A helical minibinder for an N-acetyltransferase domain

The surface our binder covers is made mostly of loops, bordered by strands and the end of a helix, and it mixes acidic side chains with nonpolar ones. It belongs to an N-acetyltransferase domain-containing protein.

Target sequence: MTLEWRPMRPDDIEAVTAVARLSFPNHFEDRACFENRLALYPRGCFVLADGDGSARGYLIAYPWKTDSAPPLNTVVEGLPAEATLIYLHDLALHPEARGGGVTGAIVERLAAQAVEDDWPAIALVAVNDAVGFWSRHGFVEQPAEAMAAKLASYGPDARYMLRAL

The binder has 71 residues and meets this surface with its first and second helices.

Starting binder sequence: MSDRERRRERNERALDELRRALERAQAAGGDVEDIAAILRRHAVMFGLLFRSAERISPELRELVRRGLRSQ

In silico complex, binder last:
């Protein structure tokens, strides 16, 4: 079994939702949200799989605004016309697929793609004690007073982080 | 004009604003706290500033580095 990152396809969504439930049990999102993001910005959606096999991990990212996070469990009608950066919504791996540098690899692939597309930064909300991991990948905590209520909804340790490209 | 071209134009305007704010702060004495505040307001753009390093003085570049460390 050789797991590699590839573009997400619609038939990956069932496996993606299963990985998401294992990784984010307190931040439930319906299948429709994953389908929505894949339809809106397929070039920011990836799965970790052995060829055409079932997804064992995923990343979802898309254009968004600075100092903002999309509402959880919400189908959005379109990407913002005035998007300023790439928002990394989710990155998760099945526990059995962890290791071998696969998370770092997709983060750097996304960053390289964002640079090619003239995006100046990637932003995310770090949860579940992930600040250390994201810091090692060049993300820096930002004060986000306008986001305080949204950050609180993710939990007391949620932090808005930004990697300038 | 394409979305990519509009994005480039927005990036260049924001970078010019950041550069001018930093130059004014340097001319006013280069207080590290003022630099850090400018960098926080323009966090999205500071990577682009360093990618055009030949366009800013070594003195300004070092001042920016100190401001980043104070955050």
């Amino acid at each position: 079994m050789t797991l590699e990152w590839r573009p997400m396809r619609p038939d990956d969504i069932e496996a993606v939702t299963a990985v998401a439930r294992l990784s984010f049990p307190n931040h439930f999102e319906d299948r429709a949200c994953f389908e929505n993001r894949l339809a809106l910005y397929p070039r920011g959606c990836f799965v970790l799989a052995d060829g055409d096999g079932s997804a064992r991990g995923y990343l979802i990212a898309y254009p968004w605004k600075t100092d903002s996070a999309p509402p959880l469990n919400t189908v959005v009608e379109g990407l913002p016309a005035e998007a300023t950066l790439i928002y990394l919504h989710d990155l998760a791996l099945h526990p059995e697929a962890r290791g071998g540098g696969v998370t770092g690899a997709i983060v750097e692939r996304l960053a390289a793609q964002a640079v090619e597309d003239d995006w100046p930064a990637i932003a995310l909300v770090a949860v579940n004690d992930a600040v250390g991991f994201w810091s090692r990948h060049g993300f820096v905590e930002q004060p986000a007073e306008a986001m305080a209520a949204k950050l609180a909804s993710y939990g007391p340790d949620a932090r808005y982080m930004l990697r300038a490209l | 004009m394409s979305d990519r071209e509009r994005r480039r134009e927005r990036n260049e305007r924001a970078l010019d604003e950041l550069r001018r704010a930093l130059e004014r702060a340097q001319a006013a004495g280069g207080d590290v706290e003022d630099i850090a505040a400018i960098l926080r307001r323009h966090a999205v753009m500071f990577g682009l500033l360093f990618r055009s390093a030949e366009r800013i003085s070594p003195e300004l570049r070092e001042l920016v580095r100190r401001g980043l460390r104070s955050q």

All structures and binding outcomes here are computed, and none is measured. Each round makes its substitutions in the best design so far, and they carry forward only if the variant ranks higher. Numbered residues belong to the binder unless they are called the target's.

Round 1. We begin on helix 2, where R51 hydrogen-bonds to the backbone of target L165. Would you estimate that R51L improves, impairs or maintains binding? Result: It is predicted to impair binding, so we keep the starting design. The variant cannot be placed on the target with confidence. Leucine is shorter, uncharged and unable to donate a side-chain hydrogen bond, and any of these differences might matter.

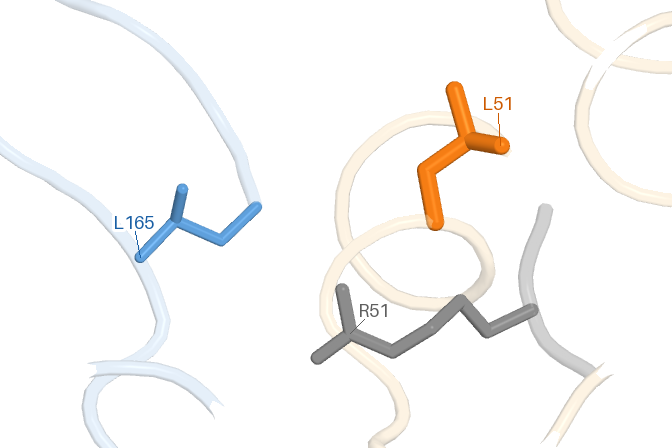
R51L near target L165, with the variant laid onto the earlier design's pose, the old side chain gray, the new one orange and the target residue blue. Here and below, any dashes link polar atoms that lie close in one sampled model; some don't hold up in repeat predictions, and the text doesn't count them.

Round 2. Also on helix 2, V44 rests against target T66 and P120, and M45 against that same proline. Should V44A and M45F go forward together? Result: Yes; the pair is predicted to boost binding, and both are kept. A44 only grazes the target, F45 packs against target P120, and R7 loses its hydrogen bond to the backbone of target D118. Aromatic rings often sit well on proline, which may help here, but we cannot credit either substitution alone.

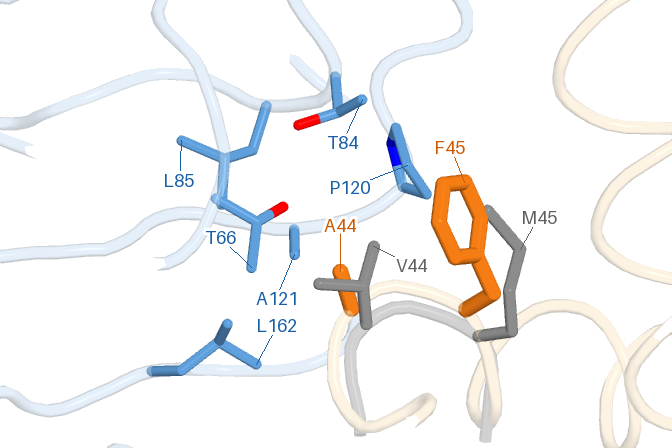
V44A and M45F among target T66, T84, L85, P120, A121 and L162.

Round 3. Next door, F46 lies against target A164. Is the F46V variant an upgrade or a downgrade? Result: A large predicted upgrade, and V46 joins A44 and F45 in the best design so far. Valine hardly reaches target A164, so the contacts do not explain the gain. Perhaps the bulky ring keeps the rest of the helix from settling comfortably.

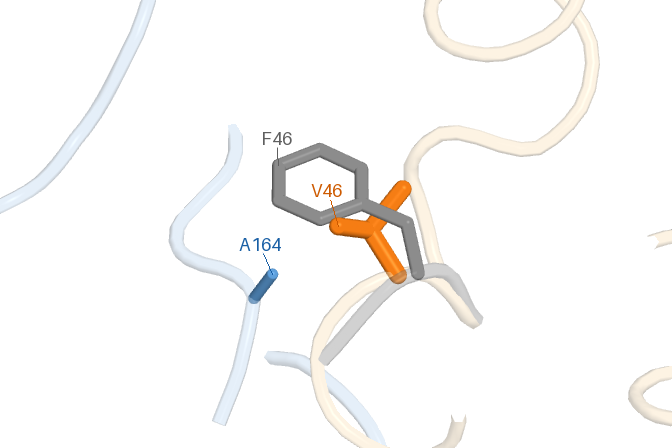
F46V beside target A164.

Round 4. A43 lightly brushes target Q142, L162 and A164. How does A43P stack up against the best design so far? Result: Far behind it in predicted binding, so alanine stays. P43 does pack against target Q142. However, proline lacks the backbone NH that a helix uses for hydrogen bonding, and distortion of helix 2 probably outweighs that contact.

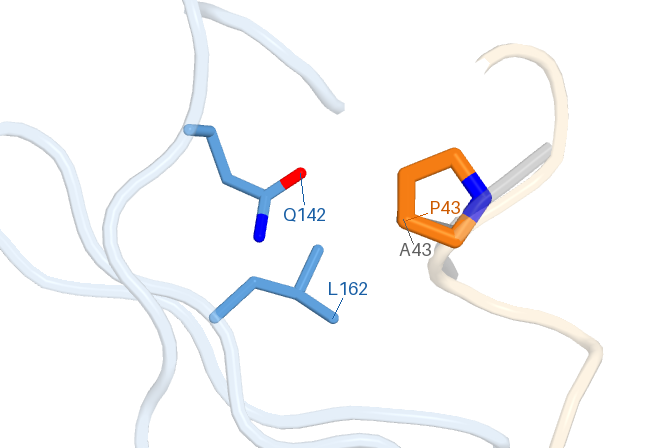
A43P beside target Q142 and L162.

Round 5. On helix 1, R7 hydrogen-bonds to the backbone of target D117 and lies along target D118 and W119, while on helix 2, F45 covers target P120. Do you expect R7L with F45L to enhance or reduce affinity? Result: The pair is expected to reduce it and is set aside. L7 keeps the packing without the hydrogen bond, and L45 makes no stable contact. Uncovering the proline is a plausible cost, though this round cannot separate the two effects.

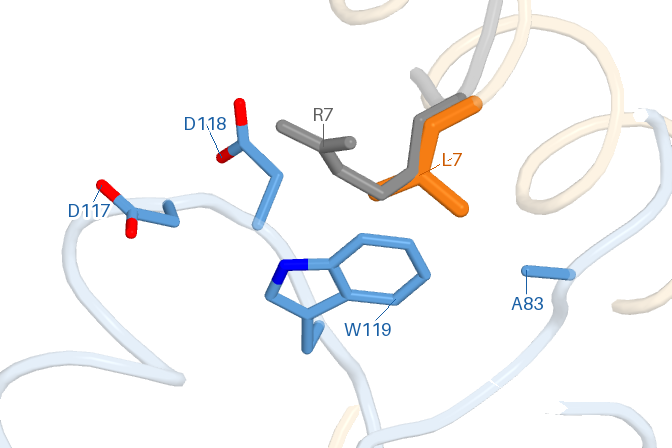
R7L beside target A83, D117, D118 and W119.

Round 6. N11, on helix 1, hydrogen-bonds to the backbone of target D118. Would you categorise N11F as affinity-enhancing, reducing or neutral? Result: Strongly reducing, by prediction, and N11 remains. No reliable bound arrangement emerges. The likely difficulty is that a large nonpolar ring replaces a small amide suited to approaching the target's backbone closely.

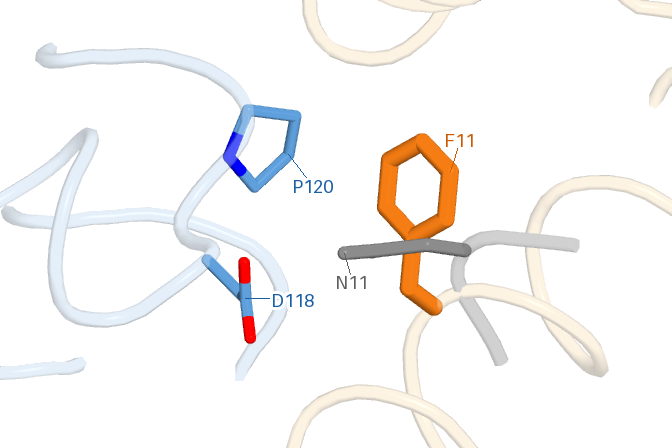
N11F near target D118 and P120.

Round 7. G47, on helix 2, sits just within reach of target A164 and L165. Does G47F improve, impair or maintain binding? Result: It is predicted to impair binding severely, so we retain glycine. The variant's position on the target is uncertain. Glycine may be what lets the helix pass so close here, leaving no room for a ring.

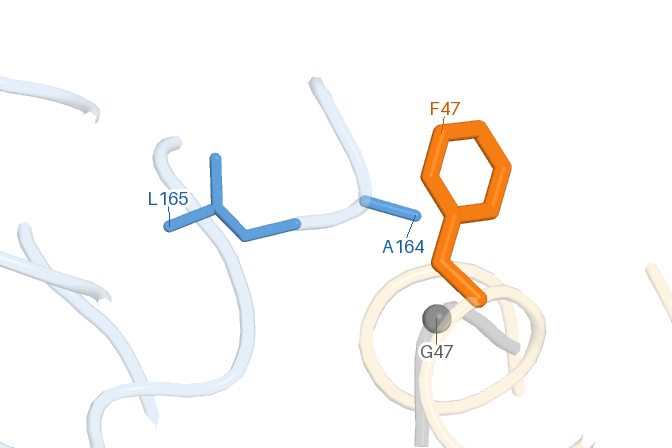
G47F near target A164 and L165, with the variant laid onto the earlier design's pose.

Round 8. R10, on helix 1, packs against target E82, forms a salt bridge with it and hydrogen-bonds to the backbone of target A83. A44 skims target T66, P120, A121 and L162. Should we adopt R10Y with A44W? Result: No; the pair is predicted to undermine binding badly. There is no dependable model of the complex. Losing arginine's charge could be responsible, as could crowding by tryptophan.

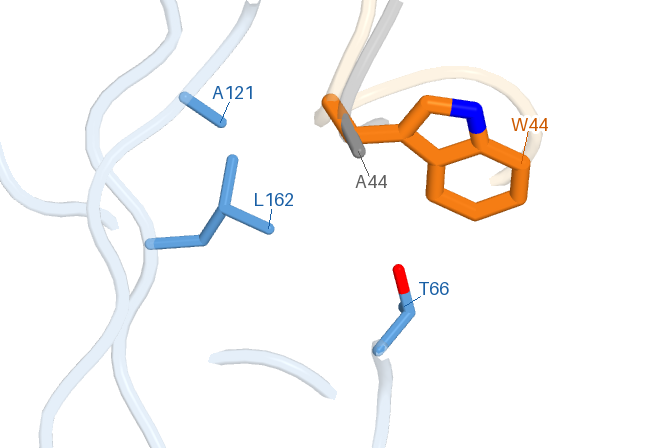
A44W near target T66, A121 and L162.

Round 9. Recall that A44 makes only light contact and R51 bonds to the backbone of target L165. Is A44G with R51L an upgrade or a downgrade? Result: A steep predicted downgrade, and neither is kept. Again the binder finds no convincing placement. R51L has already fared poorly alone, and a flexible glycine may add to the trouble by loosening helix 2.

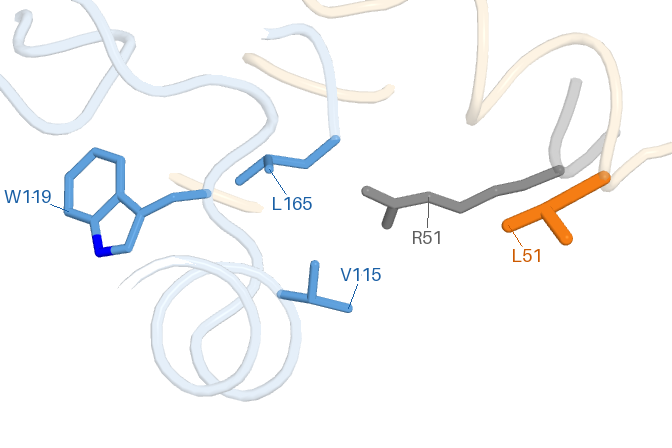
R51L near target V115, W119 and L165, with the variant laid onto the earlier design's pose.

Round 10. R7 contacts target D117, D118 and W119, while R10 holds the loop at target E82 and A83. How does R7V with R10V compare with the best design so far? Result: Its computed binding falls far behind, and both arginines stay. The bound geometry is too uncertain to read. Valine is short, neutral and a modest helix former, so reach, charge and helix stability may all suffer.

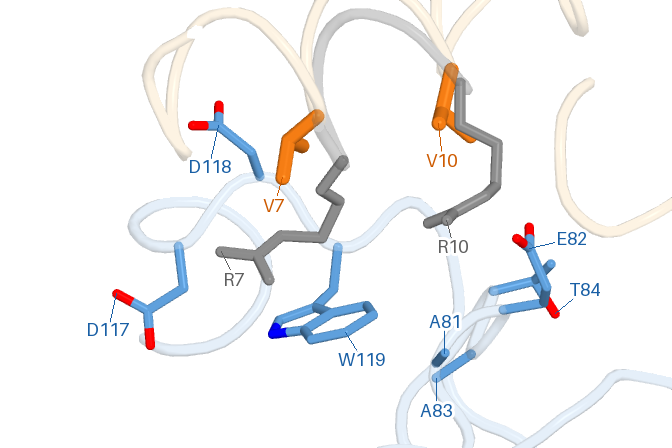
R7V and R10V near target E82, A83, D117, D118 and W119, with the variant laid onto the earlier design's pose.

Round 11. With A44, F45 and V46 in place, R51 still bonds to the backbone of target L165. Is R51L alone expected to enhance or reduce affinity in this setting? Result: It is expected to reduce it sharply, so R51 is retained. L51 packs against target V140 and L162 instead, and over on helix 1, R10 loses its hydrogen bond to target A83. So distant a change suggests that the whole binder shifts without this arginine.

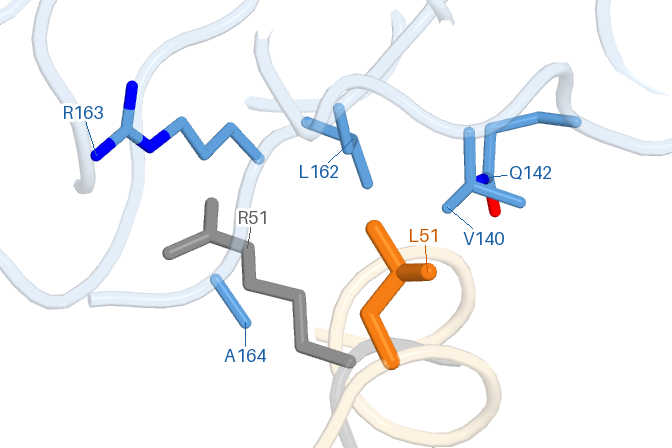
R51L near target V140, Q142, L162, R163 and A164, with the old binder laid onto the new pose.

Round 12. Return to R7, with its bond to the backbone of target D117 and its packing on target D118 and W119. Where does R7Y belong: enhancing, reducing or neutral? Result: Strongly affinity-reducing in the prediction, and it is dropped. Y7 keeps only the packing on target W119, while R10 gains contact with target T84. A rigid ring may follow this stretch of the target less well than an aliphatic chain does.

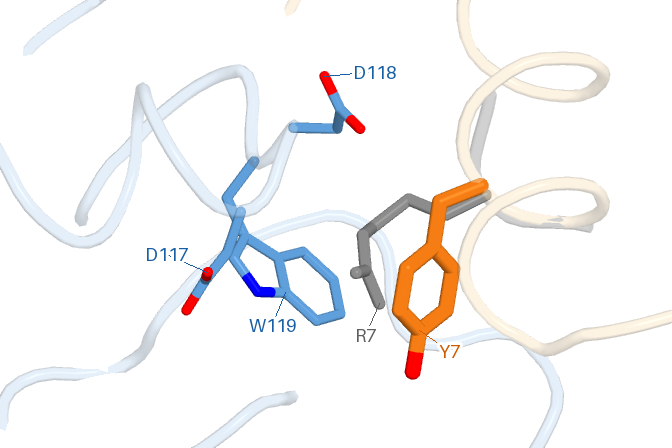
R7Y beside target D117, D118 and W119.

Round 13. A44 scarcely meets target T66, P120, A121 and L162. What is your estimate for A44L: improved, impaired or maintained binding? Result: Binding is predicted to be roughly maintained, so the best design so far keeps alanine. L44 packs against target L85, P120 and A121, but L48 loses its contact with target P120. The gain and the loss may simply cancel.

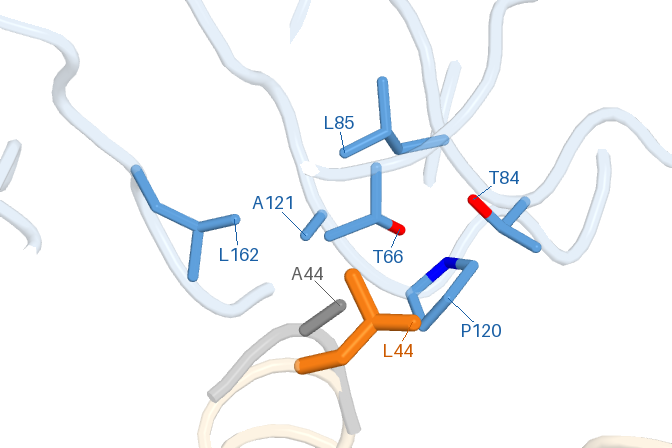
A44L among target T66, T84, L85, P120, A121 and L162.

Round 14. R10 pairs with the charge of target E82 and bonds to the backbone of target A83. Should R10E go forward? Result: No; it is predicted to weaken binding greatly. E10 makes neither interaction and only brushes target A83. Placing a negative charge near target E82 probably turns attraction into repulsion.

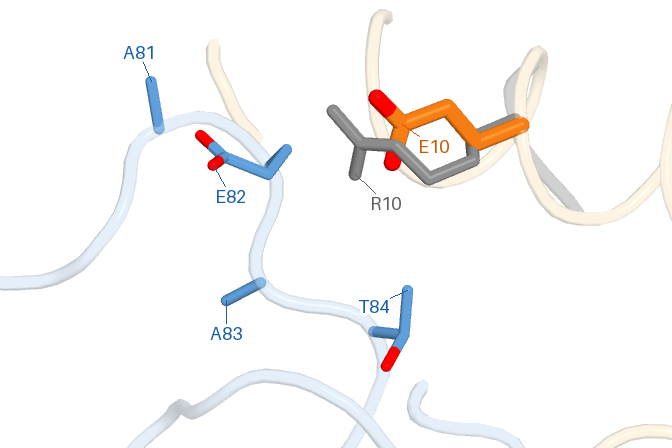
R10E beside target A81, E82, A83 and T84.

Round 15. R8, on helix 1, packs against target D118 and forms a salt bridge with it, while F45 rests on target P120. Is R8K with F45A an upgrade or a downgrade? Result: A large predicted downgrade, and we keep neither. K8 retains the packing but not the salt bridge, A45 has no lasting contact, and V46 now packs against target A164. Lysine's charge alone does not seem to reproduce arginine's interaction, though losing the ring could matter as much or more.

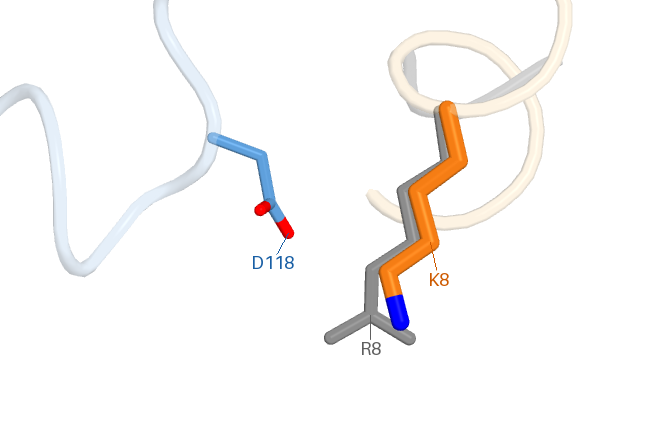
R8K beside target D118.

Round 16. A44 lies loosely by target P120, and R51 bonds to the backbone of target L165. How does A44L with R51N stack up? Result: Far behind the best design so far in predicted binding, and it is set aside. L44 again packs against target L85, P120 and A121, N51 preserves the backbone bond, and R8 loses its packing on target D118. Since A44L alone is about neutral, suspicion falls on R51N. Arginine's length or charge seems to matter beyond that hydrogen bond.

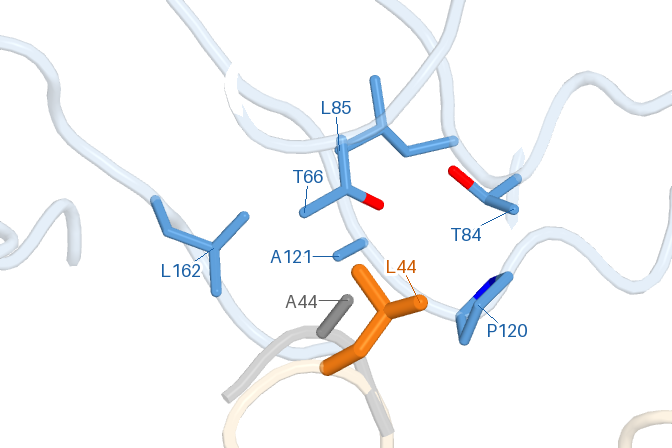
A44L surrounded by target T66, T84, L85, P120, A121 and L162.

Round 17. R8 has its salt bridge to target D118, and A44 lightly touches the mostly nonpolar patch around target P120. Would you expect R8H with A44E to enhance or reduce affinity? Result: A large reduction is expected, and both are discarded. No trustworthy complex is predicted. Histidine is shorter than arginine and mostly uncharged, while glutamate brings charge to a nonpolar surface, so either could be at fault.

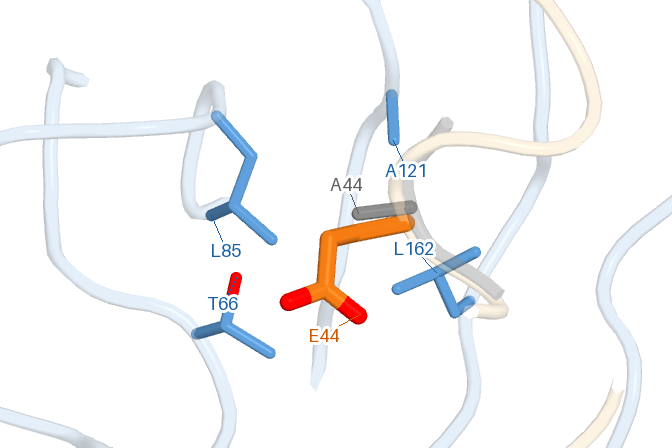
A44E near target T66, L85, A121 and L162, with the variant laid onto the earlier design's pose.

Round 18. A44 grazes that same patch, and about a helical turn away, G47 grazes target A164 and L165. How would you categorise A44F with G47L: enhancing, reducing or neutral? Result: Computed to be strongly affinity-reducing, so the small residues stay. The variant has no well-defined position on the target. Added bulk at one or both sites may hold helix 2 off the surface.

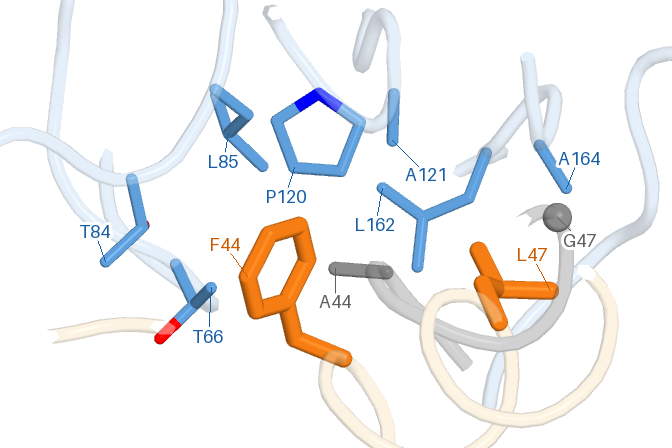
A44F and G47L near target T66, L85, P120, A121, L162 and A164.

Round 19. R7 bonds to the backbone of target D117 and lies along target D118 and W119, while A44 only skims its patch. Does R7L with A44V improve, impair or maintain binding? Result: The pair is predicted to improve binding, and both are kept. L7 packs against target D118 and W119, and V44 against target T66 and P120. Elsewhere, R4 gains packing on target D117, and R51 gains a hydrogen bond to the backbone of target W119. The helices may be seated more snugly, although neither substitution is tested alone. Unlike in round 5, L7 is accompanied here by F45 and V44.

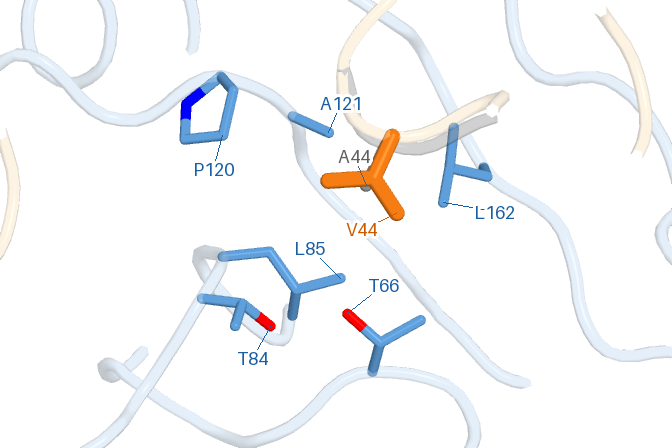
A44V among target T66, T84, L85, P120, A121 and L162.

The round 19 variant is the best overall. It ranks far above the start in predicted binding, and its interface is modelled with confidence. It differs from the start by R7L, M45F and F46V, since position 44 has returned to valine.

Final binder sequence: MSDRERLRERNERALDELRRALERAQAAGGDVEDIAAILRRHAVFVGLLFRSAERISPELRELVRRGLRSQ

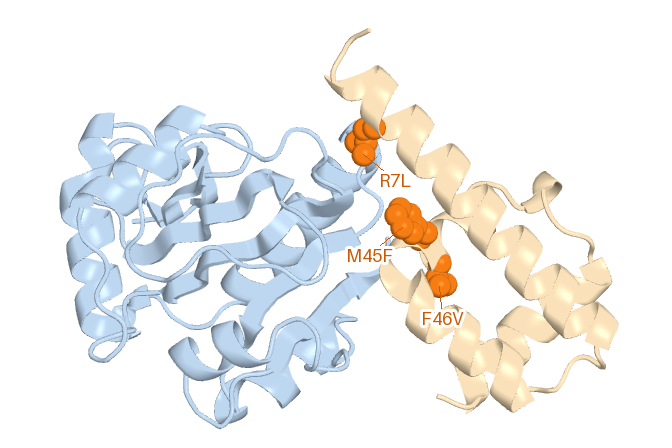
The whole final complex, with the target pale blue, the binder pale orange and the side chains that differ from the start as orange spheres.

What, then, does this target want from a binder? On helix 1, the predictions favor positive and polar side chains facing the target's acidic residues and accessible backbone. R4 and R8 form salt bridges with target D118, and R4, R10 and N11 hydrogen-bond to the backbones of target E116, A83 and D118, respectively. Position 7 can do without a charge, with leucine lying along target D118 and W119.

On helix 2, the predictions favor a nonpolar cluster around target P120: a modest aliphatic residue at 44, phenylalanine at 45 and leucine at 48. Beside it they favor alanine at 43, valine over phenylalanine at 46, and glycine at 47. Position 51 does best as arginine, which in the final model packs against target V115 and bonds to the backbone of target W119. The case for R4 and L48 rests on modelled contacts alone, as neither is varied.

The predictions argue against proline at 43, a negative charge at 10, aromatic rings at 7, 11 or 47, and replacing R51. Less certainly, because the evidence comes from paired substitutions, they also disfavor replacing R8, shrinking F45, and putting glycine, an acid or an aromatic ring at 44.